# Designing a minibinder for Activator of Hsp90 ATPase homolog 1-like protein

Target sequence: METTKVIGQTKDAGFEVGVRKTFPVSVEQAWDFLFSDQGFSIWLGGIKPDAFDINQNYKTEEGTEGKLTIFKPYSHTRLTWRKRNWDNTSTLQLRVINAKGKATVSFHQEKLQGSKQRDEMKAHWDKVIAQIGTYLN

Starting minibinder: RLLYFRRVRVRFRKDIDPDFYVLETTADALIDAILSAYGLEDDVDDDNIEASYSFVSADSNYTTYDFDIKIYDDDQ

The predicted pose of the binder on its target:
């Protein structure tokens, strides 16, 4: 079912956070890293090799679960994201953007339940961006 | 080493309803403005810049986000 927005409607997507950084590598290099075993372990968590496929449910060793809803290699992916002990499901979009021959990696998460989940995920994405930087340099 | 940190609070009119594209474009514009204001366009590489944004609140007129822009030097 397609989501319809009405002019003047308050954003009903809950709390949001986004974190992004440009790295001195190509879009292809950034994407291939993010979807390698090492990359998954940094941003998503411990996941079996073949569990990340379109319209497939996933569950990480840490208890994060969801479903991959969009997968567009070398561009973006969208997945639902529910951490262990959450009552709700959020939406994550990971995008890799060409920035003058370099790659901007962007994590955008919405439908977070309140400031506590938003702050928790901001800390996570800050850590992820720093860890990614040790490989994409 | 972190050289500069700026938090910019941005209010979007309710009828704009910022999506991912608007939020990312706003981040780009703020980075450019901050670099220009500090005279850093020639001194700071793009890969020394980090940006984040967080939803803060919404009322009948506005949706409010905080944008954090961090600029690092090369010897990180």
């Amino acid at each position: 079912m397609e989501t319809t927005k009405v002019i003047g409607q308050t954003k009903d997507a809950g709390f949001e956070v986004g974190v992004r950084k440009t790295f001195p590598v190509s879009v292809e290099q950034a994407w291939d890293f993010l979807f390698s075993d090492q990359g998954f372990s940094i941003w998503l968590g411990g996941i079996k090799p073949d569990a990340f496929d379109i319209n497939q449910n996933y569950k990480t060793e840490e208890g994060t679960e969801g479903k991959l809803t969009i997968f567009k290699p070398y561009s973006h992916t969208r997945l639902t994201w529910r951490k262990r002990n959450w009552d709700n499901t959020s939406t994550l979009q990971l995008r890799v953007i060409n920035a003058k021959g370099k790659a901007t990696v962007s994590f955008h998460q919405e439908k977070l339940q309140g400031s506590k989940q938003r702050d928790e995920m901001k800390a996570h994405w800050d850590k992820v961006i720093a860890q990614i930087g040790t490989y994409l340099n | 080493r972190l050289l500069y940190f700026r938090r910019v609070r941005v209010r979007f009119r309710k009828d704009i309803d910022p999506d991912f594209y608007v939020l990312e474009t706003t981040a780009d514009a703020l980075i450019d403005a901050i670099l220009s204001a500090y005279g850093l366009e020639d001194d700071v590489d793009d890969d020394n810049i980090e940006a984040s944004y967080s939803f803060v609140s919404a009322d009948s007129n506005y949706t409010t986000y905080d944008f954090d822009i961090k600029i690092y030097d090369d010897d990180q």

All structures and outcomes described here are computed predictions, not laboratory measurements.

## Trial 1: Asn48Leu

Swapping Asn48Leu in a binder loop leaves predicted binding unchanged. Asparagine makes no lasting contact, and leucine only grazes target Lys21, so its hydrophobic side chain has little to bury. The starting design remains the current lead.

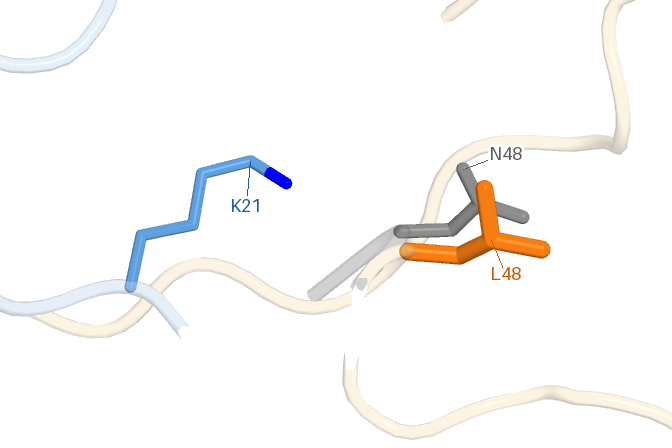
Asn48Leu near target Lys21, with the old side chain gray, the new one orange and target residues blue. Dashes in these pictures mark polar contacts in a single prediction; the text follows the consensus of the predictions, so the two can differ.

## Trial 2: Glu50Gln and Ser60Glu

Together, Glu50Gln and Ser60Glu are predicted to boost binding. On the binder's second strand, Glu50 rests against target Lys21; Gln50 keeps that contact, reaches Val19 and hydrogen-bonds to Asp126. A neutral amide plausibly suits this spot because it can donate a hydrogen bond to an aspartate that would repel glutamate.

Loop position 60 makes no steady contact either way, and binder Glu24 loses a backbone hydrogen bond with target Arg20. Neither swap is tested alone, and both enter the current lead.

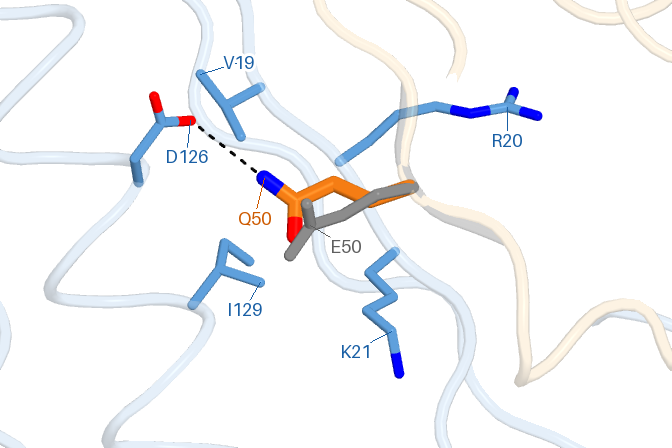
Glu50Gln with target Val19, Arg20, Lys21, Asp126 and Ile129.

## Trial 3: Asp28Asn and Ile49Met

Predicted binding is unchanged by Asp28Asn with Ile49Met. In the binder's first helix, position 28 trades a salt bridge with target Arg20 for a hydrogen bond. Met49, like isoleucine, only skims target Lys21 and Thr22, while binder Asp47 loses its backbone hydrogen bond with Lys21. Neither swap is kept.

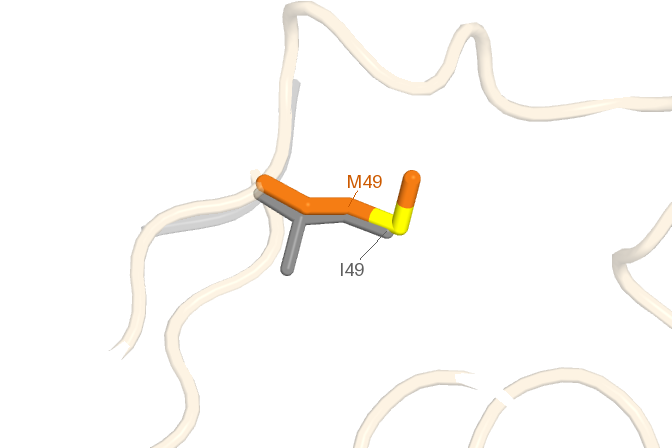
Ile49Met, with no target residue close enough to draw.

## Trial 4: Asn48Leu

On the current lead, Asn48Leu is expected to leave affinity about the same. Neither side chain settles against the target, and asparagine stays.

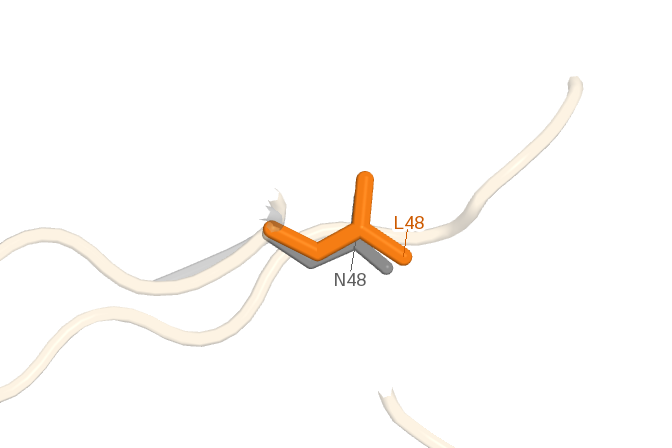
Asn48Leu, with no target residue within drawing range.

## Trial 5: Ser54Tyr

Ser54Tyr is predicted to diminish binding. The small serine on the binder's second strand lightly touches target Glu16, Val17, Arg118 and Lys122. Tyrosine presses against Val17, Arg118 and Lys122, but the neighboring binder Tyr53 loses contact with Val17. Added bulk may disturb how the strand sits, so serine is retained.

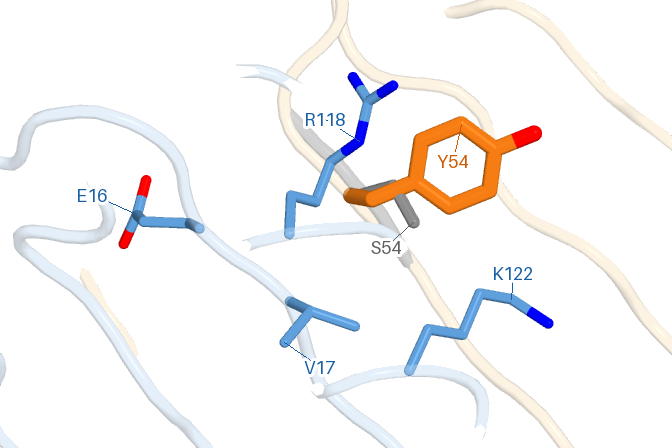
Ser54Tyr with target Glu16, Val17, Arg118 and Lys122.

## Trial 6: Phe55His and Asp59Tyr

With Phe55His and Asp59Tyr, predicted binding is reduced. His55 preserves the binder strand's backbone hydrogen bonds with target Glu16 and Arg118 and its packing against Phe15 and Glu16, but loses phenylalanine's contact with Thr10. Tyr59 brushes Thr10, where aspartate had no steady partner. The smaller, more polar ring may fill its site less well, though either swap could be responsible. Both are dropped.

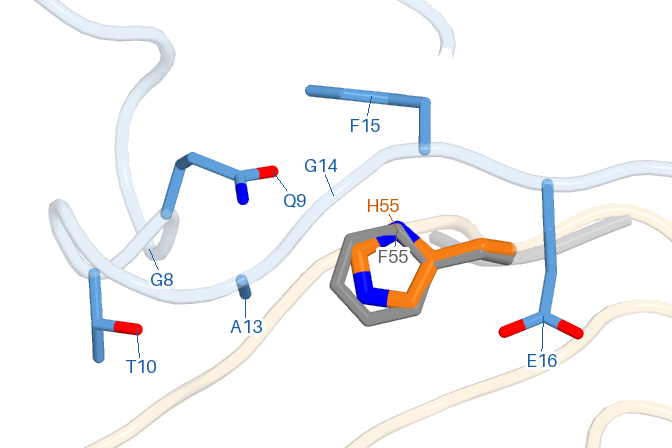
Phe55His with nearby target residues, including Thr10, Phe15 and Glu16.

## Trial 7: Lys14Leu and Ala51Ser

Combining Lys14Leu and Ala51Ser is expected to reduce affinity sharply. In a binder loop, Leu14 gives up lysine's faint contacts with target Gln9 and Thr10. Ser51 still pairs its backbone with target Arg20 but loses alanine's packing against it, perhaps because a hydroxyl fits there less well than a methyl.

The whole binder shifts. Its Glu24 gains interactions with target Gln93 and Arg95, while its Phe20 leaves Arg95 and His108 and its Asp46 loses a salt bridge with Lys102. The effect cannot be assigned to one swap, and neither is kept.

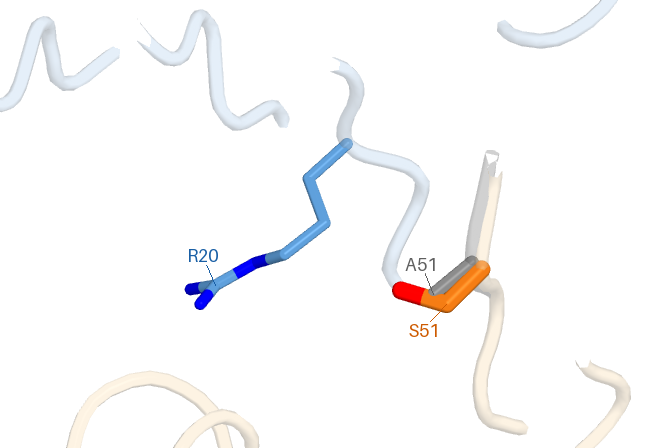
Ala51Ser beside target Arg20.

## Trial 8: Tyr65Phe

Predicted binding is improved by Tyr65Phe. On the binder's third strand, tyrosine both packs against target Glu16 and hydrogen-bonds to it; phenylalanine keeps only the packing. The contacts do not explain the gain, although a hydroxyl can cost more to pull from water than its hydrogen bond repays. Phe65 joins the current lead.

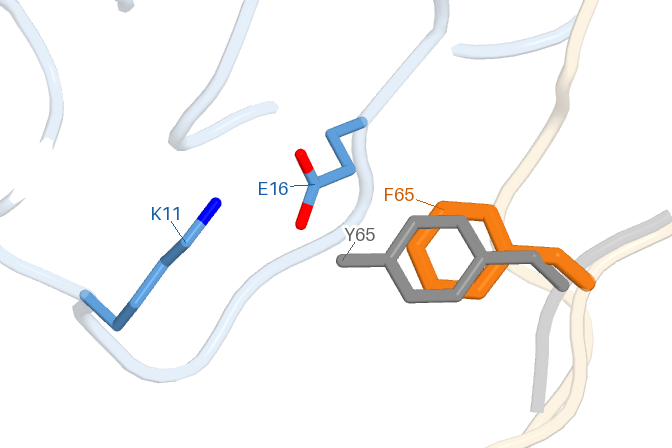
Tyr65Phe with target Lys11 and Glu16.

## Trial 9: Asn48Leu

With Phe65 in place, Asn48Leu leaves predicted binding unchanged. Asparagine's glancing contact with target Lys21 disappears and leucine forms nothing new. The current lead stands.

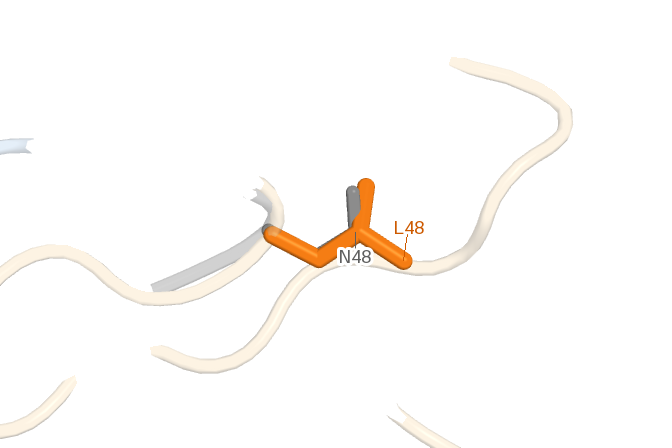
Asn48Leu, with no target residue near enough to show.

## Trial 10: Tyr21Phe and Ser52Gln

The pair Tyr21Phe and Ser52Gln is predicted to diminish binding greatly. In the binder's helix, Phe21 loses tyrosine's slight contact with target Arg95. On the strand, Gln52 keeps serine's contact with target Val19, reaches Lys122 and hydrogen-bonds to Asp126.

Binder Ala51 and Tyr53 also gain contacts, but Gln50 comes away from target Val19, and binder Arg7 ends up near the like-charged target Lys122. The longer residue at 52 may crowd Gln50, though its effect is not isolated. Both swaps are discarded.

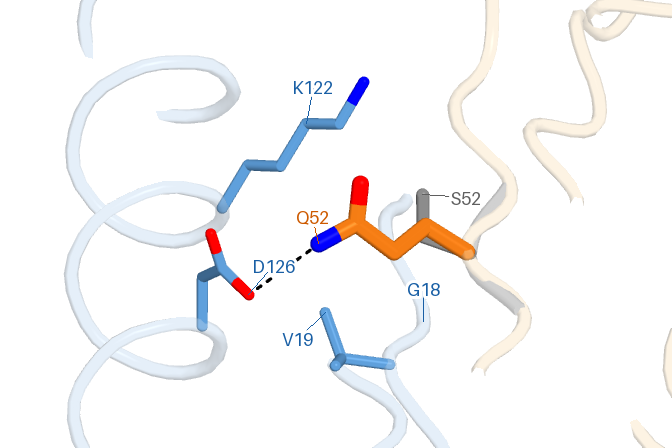
Ser52Gln with target Gly18, Val19, Lys122 and Asp126.

## Trial 11: Asp47Glu and Gln76Glu

Asp47Glu with Gln76Glu is expected to make little difference to affinity. The longer acid in the binder loop keeps the salt bridge with target Lys102 and the contact with Pro24, while trading packing on Phe23 for packing on Lys102. Terminal Glu76 loses a marginal contact with target Lys21, and binder Tyr53 gains a hydrogen bond to target His108. Either acid seems tolerable at 47, and the current lead is retained.

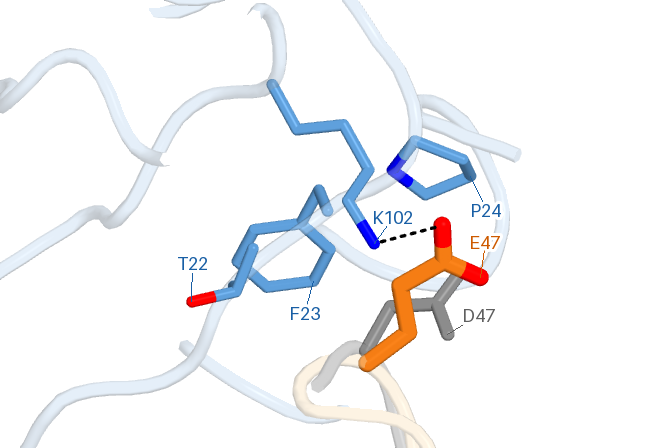
Asp47Glu with target Thr22, Phe23, Pro24 and Lys102.

## Trial 12: Tyr21Asp and Asn48Leu

Tyr21Asp and Asn48Leu together are expected to enhance affinity. Tyr21 and Asn48 only graze target Arg95 and Lys21, respectively, and neither replacement makes a steady contact. Binder Tyr53 also loses its packing on target Val17, so the contacts offer no explanation.

Because Asn48Leu alone is neutral on this same lead, Tyr21Asp is the likelier contributor, perhaps through longer-range attraction to target Arg95 and Lys5. Both swaps pass into the current lead.

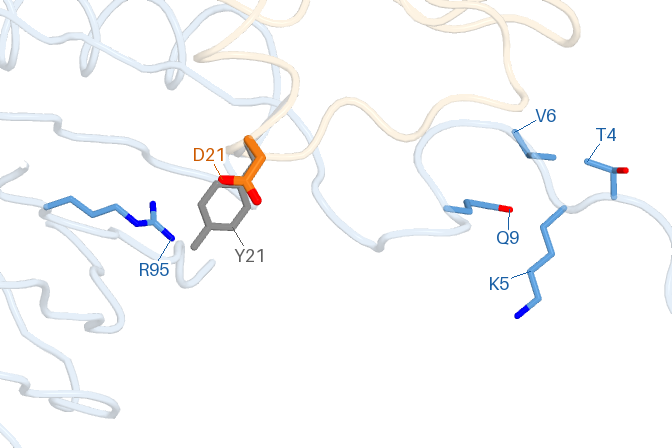
Tyr21Asp with target Thr4, Lys5, Val6, Gln9 and Arg95.

## Trial 13: Asp32Pro and Ser54Val

Predicted binding is reduced with Asp32Pro and Ser54Val. Position 32 has no steady target contact, but proline may strain the binder's helix. Val54 packs against target Val17, Arg118 and Lys122, and binder Glu24, Ser52 and Tyr53 gain contacts. However, binder Gln50 loses its hydrogen bond to Asp126, and binder Asp68 its salt bridge with Lys122. The added contacts may not repay these polar losses, and the pair is set aside.

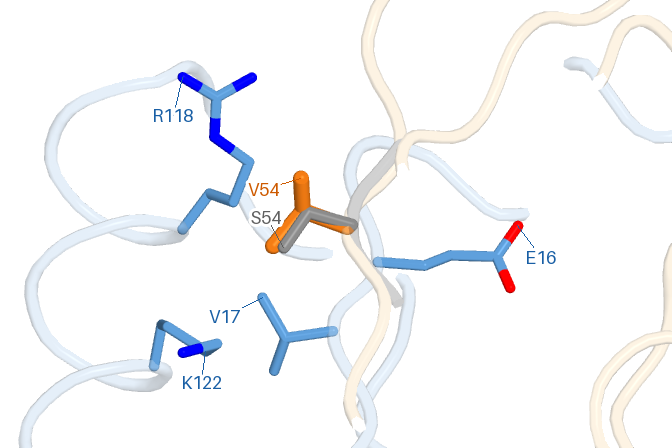
Ser54Val with target Glu16, Val17, Arg118 and Lys122.

## Trial 14: Arg7Pro

On its own, Arg7Pro is predicted to diminish binding. It removes a positive charge near target Lys122, which should ease repulsion. Proline, however, lacks a backbone amide hydrogen and may distort the binder's first strand, outweighing that relief. Arginine stays.

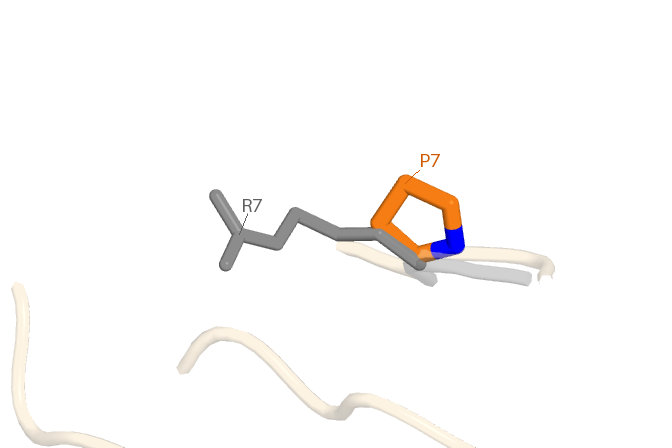
Arg7Pro, with no target residue close enough to draw.

## Trial 15: Ser54Val and Ala58Ser

Pairing Ser54Val with Ala58Ser is expected to reduce affinity. Further along the strand, Ser58 loses alanine's light touch on target Ile7. Val54 again meets target Val17, Arg118 and Lys122, and binder Ser52 and Tyr53 gain contacts. Yet binder Gln50 lets go of Val19 and Asp126, and binder Asp46 of Lys102, suggesting that the strand sits differently. Neither swap is carried forward.

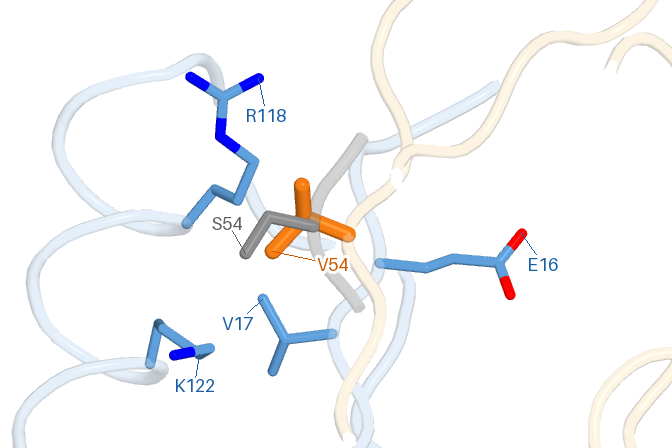
Ser54Val beside target Glu16, Val17, Arg118 and Lys122.

## Trial 16: Pro18Val and Ser54Val

For Pro18Val with Ser54Val, predicted binding is unchanged. Binder loop position 18 loses its backbone hydrogen bond with target Lys11. Val54 packs as before and binder Ser52 reaches target Lys122, while the binder's Gln50, Tyr53 and Asp68 lose interactions with Asp126, His108 and Lys122, respectively. The contacts do not show why this pairing breaks even. The current lead stays.

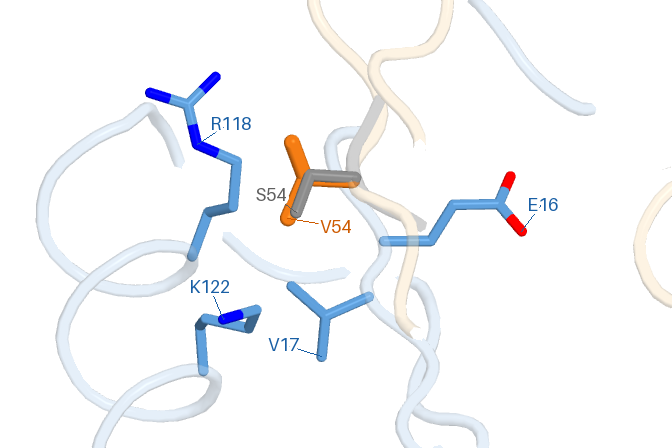
Ser54Val amid target Glu16, Val17, Arg118 and Lys122.

## Trial 17: Val8Ile and Ser54Val

Val8Ile plus Ser54Val is predicted to diminish binding. Position 8, on the binder's first strand, has no steady target contact with either residue. Val54 and its neighbors Ser52 and Tyr53 gain packing, but binder Gln50 again loses target Val19 and Asp126, and binder Asp46 loses Lys102. Valine is never tested alone, yet the Gln50 hydrogen bond vanishes whenever it appears, which suggests a recurring cost. Both swaps are dropped.

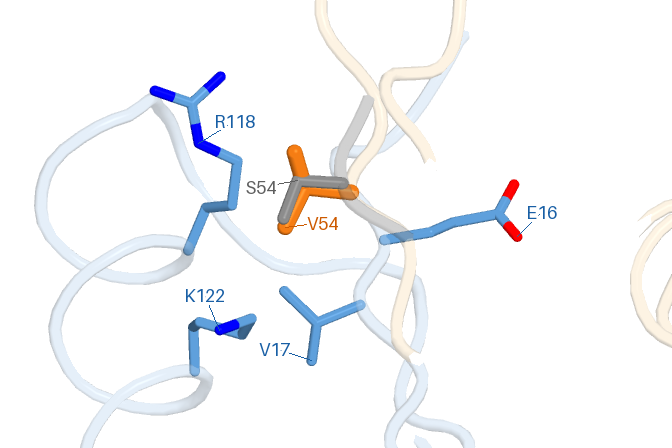
Ser54Val facing target Glu16, Val17, Arg118 and Lys122.

## What this target wants from a binder

The best design comes from trial 12 and carries Tyr21Asp, Asn48Leu, Glu50Gln, Ser60Glu and Tyr65Phe. It is predicted to bind far better than the starting design, with a confidently modelled interface.

Final sequence: RLLYFRRVRVRFRKDIDPDFDVLETTADALIDAILSAYGLEDDVDDDLIQASYSFVSADENYTTFDFDIKIYDDDQ

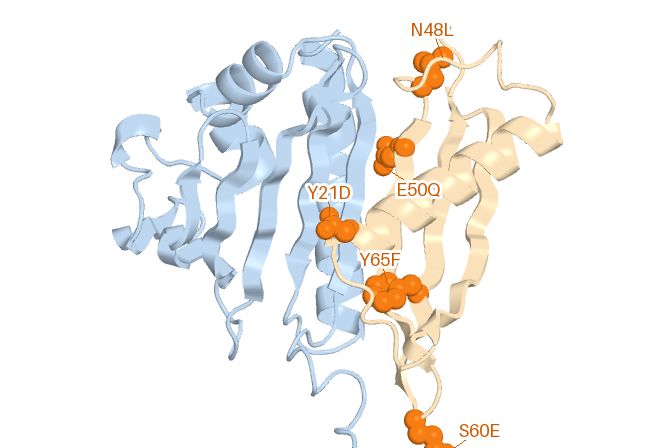
The final complex, with the target pale blue, the binder pale orange and the side chains that differ from the start as orange spheres.

The predictions favor a binder strand that pairs with the target's own, joining the backbones of binder Ala51, Tyr53 and Phe55 to target Arg20, Gly18 and Glu16. Along it, they favor a neutral hydrogen-bond donor at 50 facing target Asp126, small residues at 51, 52 and 54, and aromatic rings at 53 and 55 against target His108 and Phe15.

Around that strand, the favored design places binder Phe20 against target Arg95 and His108, and Phe65, without a hydroxyl, against Glu16. Acids meet the target's positive charges: binder Glu24 and Asp28 at Arg20, Asp46 and Asp47 at Lys102, and Asp68 at Lys122. An acid also appears to suit position 21, while 28 seems to tolerate an amide.

The predictions argue against bulk at 54 and proline in the first strand. From paired swaps, they less certainly discourage bulk at 52, more polar residues at 51 or 55, and proline in the helix. Extra packing is not favored when it comes with the loss of existing hydrogen bonds and salt bridges.